# An antibody Fv against a LysR family regulator

The target was a LysR family transcriptional regulator from Secundilactobacillus, possibly a single domain of it.

Target sequence: MQTFMTVYETRNFSVAAKQLFISQPSVSVQINRLEQTLDMTLFVRNGRRQVQPTPAADQLYLPISGSMKSGNRLSWQSNN

Starting heavy (HC) and light (LC) chains, each numbered sequentially: VH: EVQLVESGGGLVQPGGSLRLSCAASGFDLDDYFIHWVRQAPGKGLEWVGLIFEEIGAKIYDPKFQDRATISADNSKNTAYLQMNSLRAEDTAVYYCARRERYYLDYWGQGTLVTVSS VL: DIQMTQSPSSLSASVGDRVTITCRASRDIGKRLNWYQQKPGKAPKVLIYYADNLAEGVPSRFSGSGSGTDYTLTISSLQPEDFATYYCLQHLLFPYTFGQGTKVEIK

Backbone model:
Amino acid sequence: MQTFMTVYETRNFSVAAKQLFISQPSVSVQINRLEQTLDMTLFVRNGRRQVQPTPAADQLYLPISGSMKSGNRLSWQSNN
Amino acid sequence: EVQLVESGGGLVQPGGSLRLSCAASGFDLDDYFIHWVRQAPGKGLEWVGLIFEEIGAKIYDPKFQDRATISADNSKNTAYLQMNSLRAEDTAVYYCARRERYYLDYWGQGTLVTVSS
Amino acid sequence: DIQMTQSPSSLSASVGDRVTITCRASRDIGKRLNWYQQKPGKAPKVLIYYADNLAEGVPSRFSGSGSGTDYTLTISSLQPEDFATYYCLQHLLFPYTFGQGTKVEIK
């Protein structure tokens, strides 16, 4: 989920890769696996490396960000 | 064999609370989306929310979000739906169901909640 | 929320009849629509997923079609065991929403 959160916030696969200390292809693979697991489209391209979150991504992100804003710990493990 | 069994339904007074259980067998509950769906007597199906423990996802229909909590206990392979501030319109059979990729493939038998003064 | 409107609310048909049930979404849902069958006193059972794919073990007399906002479930030759209520469900966006149901009665 950390990769999803970072791509959501940066709107850019390459920027997210830098922040996560992994390659951009690894970011893409992790996002693709998440989309398949969730059966959701989370990002669409709006530039070469830039992406737009879909409404489905907004709905997934909102509970996680709300939990962090309220000071609650996330309910899931980051190194899954 | 894959099975889901709901329990914890019954008669409650308006304003009361109830915790429903969804005991899973034949699969690891953590690996699947578990949905809660309810049906008022003689009425249609209504989606309540879901949990997916593998990624820590909990999603609710906004109309329940202030008074519903979905959780799981992995040691018991069981999901829960806690409902507070119950009203007569919450009277329904409550189902839990597993999602296999694209659709809800296994459902429990349902547990009836009756909210009556 | 995406609203799902089923038509008709109920129908009566004879064994062997072709039955058509429609579901209209309040917005384009991109074939993210499933059909469920529910018999009295039982939990729902999936028939069709992604608008037009037959779920495993479901008889081939059931088929689905549609795109955008308009979707159809067809039973090509109604059987006595098809007496049930049928629901469409959109799964494009949360909250997931069901149609209000179509009750099929066998004459």

All structures here were computed, and every effect on binding is a prediction, not a measurement.

## The heavy-chain loops and their light-chain neighbors

The first mutant was HC E54T+G56L+I59S, in CDR-H2. HC E54 had no lasting contact, while G56 grazed target W76 and I59 grazed target P63. Computed binding went down, and the starting design remained the incumbent. No reliable pose emerged, and such faint original contacts did not explain the loss.

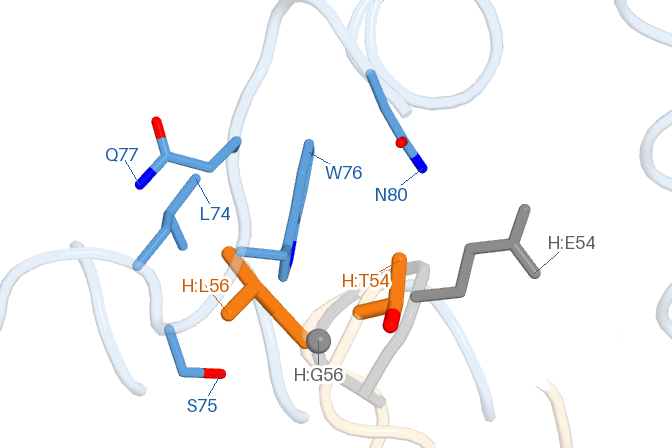
HC G56L+E54T overlaid on the earlier pose near target L74, S75, W76, Q77 and N80, with old side chains gray, new ones orange and target residues blue. Throughout, dashed lines are the polar contacts of just the one model drawn; the text follows the consensus of the predictions, so the two can differ.

HC I55S+G56V+R101Q came with LC Y50N. HC I55 had rested against target M1 and L38, G56 had brushed target W76, and R101 had brushed target D39, which LC Y50 both packed against and hydrogen-bonded. The mutant came out behind in the prediction, its placement uncertain. Shrinking two contact residues may have cost packing.

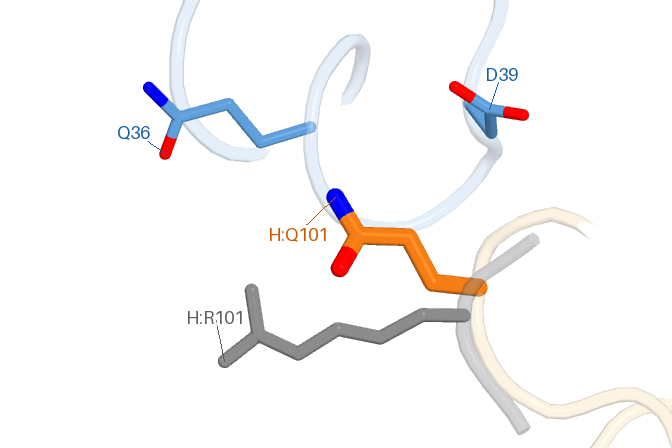
HC R101Q overlaid on the earlier pose near target Q36 and D39.

HC F52G+R101Y+Y102L was paired with LC Y50L. HC F52 had leaned on target T37, while HC R101 and Y102 skimmed target D39, the partner of LC Y50. The set was predicted to be deleterious. It could not be docked convincingly, perhaps because three aromatic rings were removed at once.

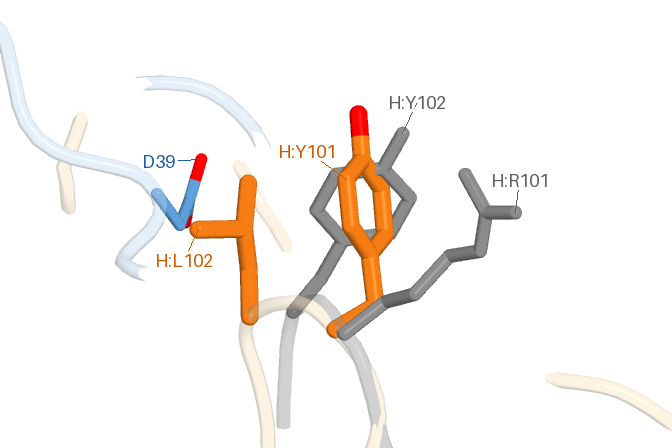
HC R101Y+Y102L overlaid on the earlier pose beside target D39.

HC F52H+R99K was combined with LC L93F. Besides HC F52 on target T37, this altered HC R99, hydrogen-bonded to the backbone of target T37 and L38, and LC L93, nestled against target P55, A56 and Q59. Computed binding fell, leaving no trustworthy pose. Altered hydrogen bonding or crowding by the new phenyl ring could have contributed.

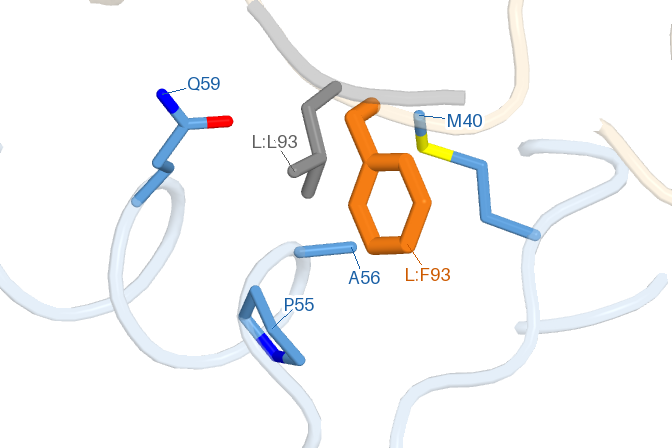
LC L93F with target M40, P55, A56 and Q59.

HC Y102I changed a single CDR-H3 residue that had only skimmed target D39. The swap was predicted to be damaging, and the complex became uncertain. The tyrosine may have supported the loop in a way that β-branched isoleucine could not.

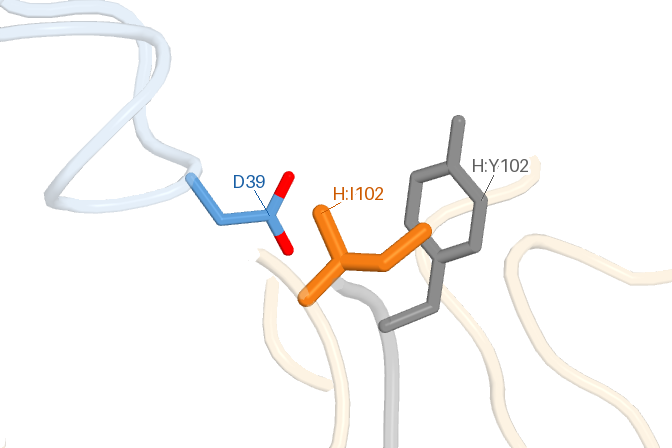
HC Y102I beside target D39.

HC F52H+G56E+R99K revisited the contacts with target T37, W76 and the T37–L38 backbone, respectively. This mutant also came out behind in the prediction, with no dependable pose. HC F52H+R99K had now featured in two losses, although neither swap was tested alone.

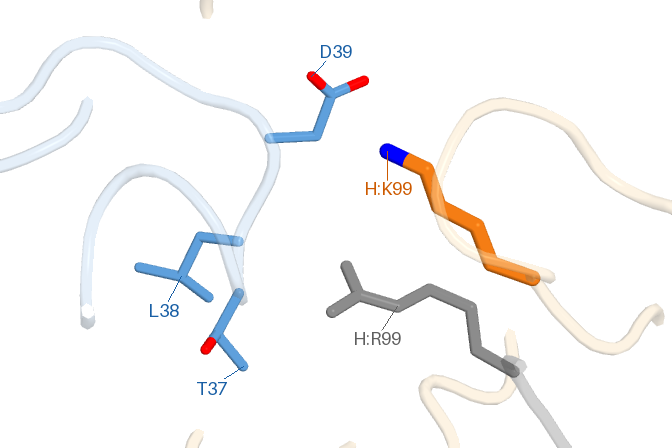
HC R99K with target T37, L38 and D39.

## The surface around target L38 and M40

LC F94W enlarged a CDR-L3 ring that lay against target M40 and Q59 and hydrogen-bonded to Q59 through its backbone. Computed binding went up, and the mutant became the incumbent. In a shifted pose, the tryptophan covered target L38, M40, A56 and Q59. Its broader face probably outweighed the loss of the backbone bond and of LC L93's packing on target A56 and Q59.

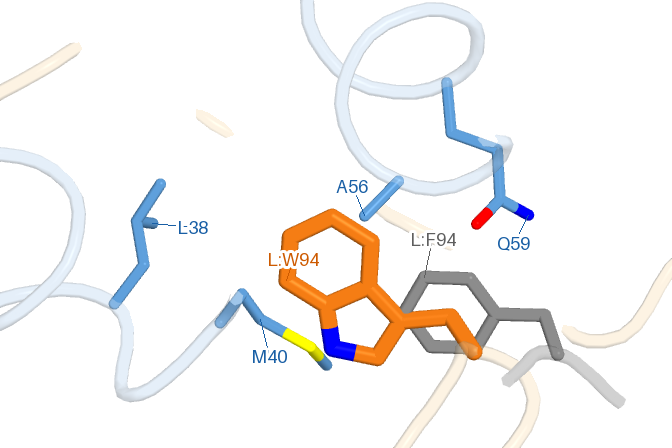
LC F94W among target L38, M40, A56 and Q59.

HC R99Q replaced the arginine that bonded to the backbone of target T37 and L38. Computed binding dropped sharply, and no credible pose remained. In this setting, the shorter, neutral glutamine apparently could not stand in for arginine.

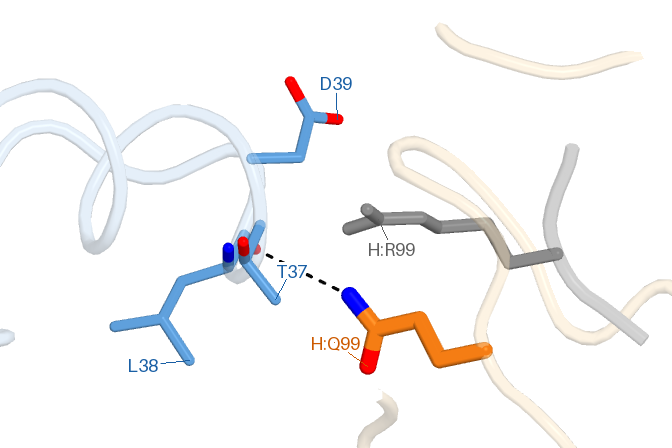
HC R99Q with target T37, L38 and D39.

HC I55V+A57L accompanied LC W94Y. HC I55 had lain against target M1, HC A57 had grazed target L60, and LC W94 had spanned target L38, M40, A56 and Q59. The combination was predicted to be strongly deleterious. Its pose was unresolved; trimming two packing residues together may have been too costly here.

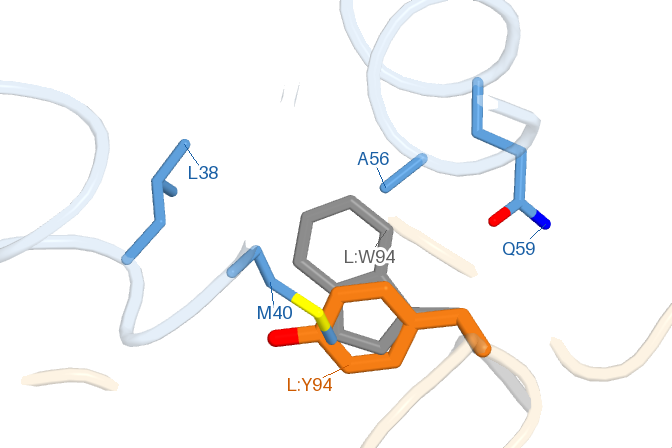
LC W94Y overlaid on the earlier pose near target L38, M40, A56 and Q59.

LC Y96V removed a CDR-L3 ring that pressed on target M40. The mutant came out far behind in the prediction and could not be placed reliably. Valine probably lacked the reach and flat face that suit packing against methionine.

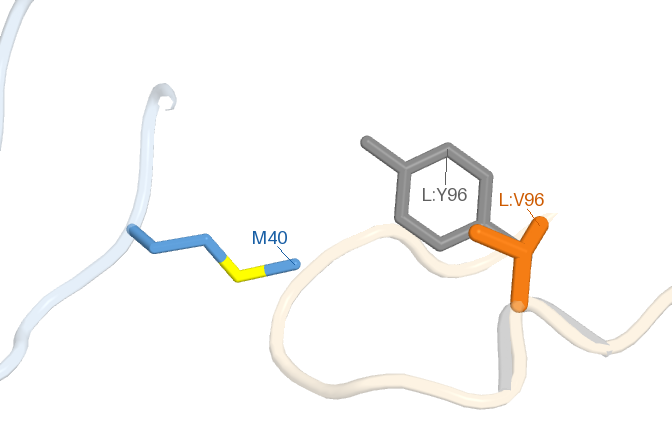
LC Y96V beside target M40.

LC Y96F changed the same contact with target M40, together with HC A57L+K58I. HC A57 had grazed target L60, and HC K58 had no persistent partner. The set was predicted to be advantageous and was carried forward. The pose moved again: HC L57 met target W76, HC I58 brushed target S75 and W76, and LC L93 regained target A56. LC F96 still packed on target M40, suggesting that the ring mattered more than the hydroxyl. Added hydrophobic contact may have helped, though no swap was isolated.

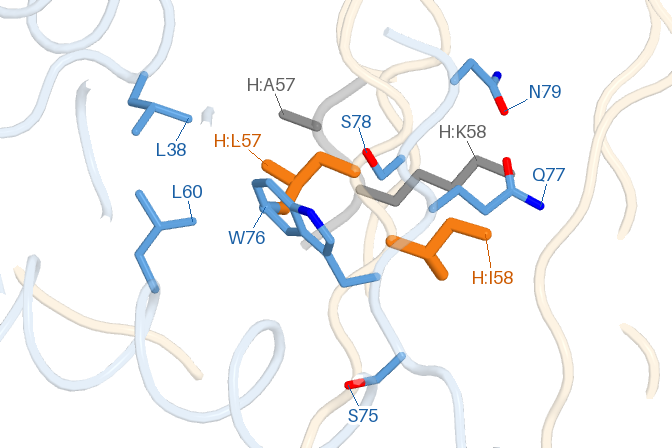
HC K58I+A57L near target L38, L60 and S75 through N79.

## The rim and the contacts around target D39

HC D31S altered a CDR-H1 residue with no stable target contact. It was predicted to be neutral, and the incumbent stayed. Serine found no partner either, so the charge here probably mattered little.

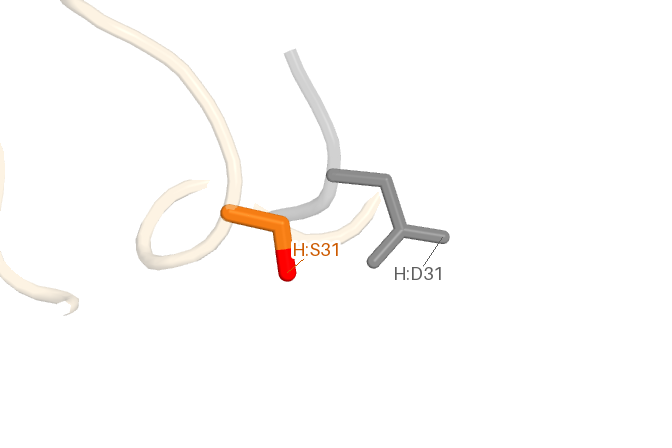
HC D31S, with no target residue close enough to draw.

HC F33L+R99Q+Y103K was joined by LC W94Y. HC F33 had packed against target T37 and L38, HC R99 had bonded to their backbone, and HC Y103 had no regular contact. LC W94 by then lay on target M40, Q59 and L60, with its backbone bond to Q59 restored. Computed binding rose, making this the incumbent.

HC L33 kept both packing partners, while LC Y94 touched target M40 and W76 and retained the backbone bond. HC Q99 hydrogen-bonded to the target's L38 backbone and to D39, which also gained bonds from the backbones of HC R101 and Y102. LC R32 lost its salt bridge to target D39 but bonded to target T41, and LC Y50 let go of D39. This rebuilt network may explain the gain. HC R99Q and LC W94Y had both appeared in heavy predicted losses, so their effects evidently depended on their surroundings.

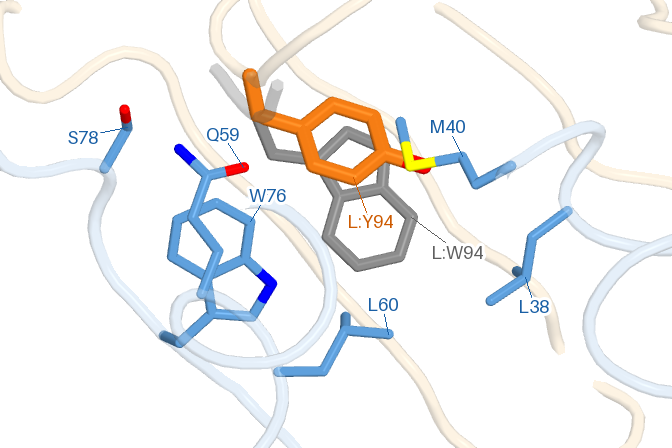
LC W94Y among target L38, M40, Q59, L60, W76 and S78.

In HC D28T+E100F+L104F, only E100 had touched the target, lightly, at D39. The mutant came out ahead in the prediction and took over as incumbent. HC F100 still only grazed target D39, and the other two remained out of contact, so the contacts did not explain the gain. Removing negative charge near that aspartate, or firming up CDR-H3, was a possible cause.

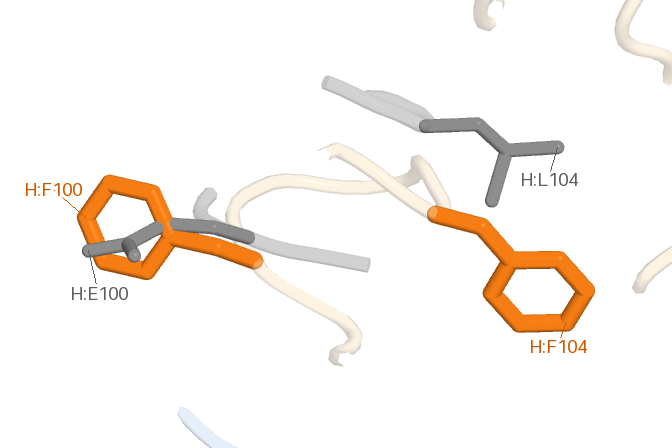
HC E100F+L104F, with no target residue close enough to draw.

HC G56S was combined with LC H91L+Y94F. HC G56 had brushed target S75 and LC H91 target M40, while LC Y94 packed on target M40 and Q59 and bonded to Q59 through its backbone. Computed binding went down, and the incumbent stayed. LC F94 preserved those contacts and HC S56 grazed target W76, but LC L91 had no steady partner and LC R32 lost its bond to the target's D39 backbone. That lost bond may have contributed.

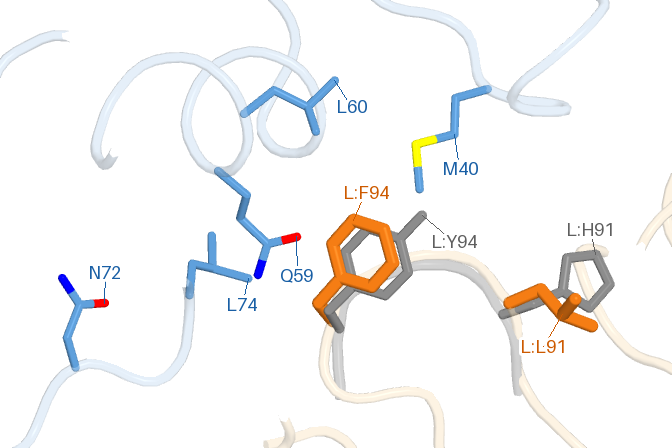
LC Y94F+H91L near target M40, Q59, L60, N72 and L74.

## The interface as a whole

The best design carried HC D28T+F33L+A57L+K58I+R99Q+E100F+Y103K+L104F and LC F94Y+Y96F. Its predicted binding was far better than that of the start, and its interface was modeled with confidence.

Final sequences: VH: EVQLVESGGGLVQPGGSLRLSCAASGFTLDDYLIHWVRQAPGKGLEWVGLIFEEIGLIIYDPKFQDRATISADNSKNTAYLQMNSLRAEDTAVYYCARQFRYKFDYWGQGTLVTVSS VL: DIQMTQSPSSLSASVGDRVTITCRASRDIGKRLNWYQQKPGKAPKVLIYYADNLAEGVPSRFSGSGSGTDYTLTISSLQPEDFATYYCLQHLLYPFTFGQGTKVEIK

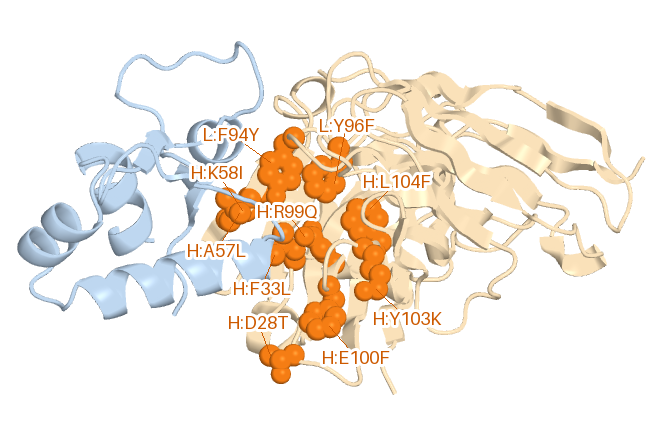
The whole final complex, with the target pale blue, the binder pale orange and side chains that differ from the start as orange spheres.

The predictions favored hydrogen bonds around target D39 over a required salt bridge. These came from HC Q99, the backbones of HC R101 and Y102, and LC R32, which held the target's D39 backbone and T41. They also favored hydrophobic packing nearby: HC L33 and F52 on target T37 and L38, HC I55 on target M1, HC L57 on target L60, and LC L93 on target P55, A56 and Q59. Target M40 was best served by aromatic rings at LC 94 and 96, with the backbone of LC 94 bonded to target Q59.

The predictions argued against valine at LC 96, isoleucine at HC 102, and glutamine at HC 99 without accompanying changes. Every mutant that replaced HC F52, I55 or G56 also came out behind in the prediction, though always alongside other swaps.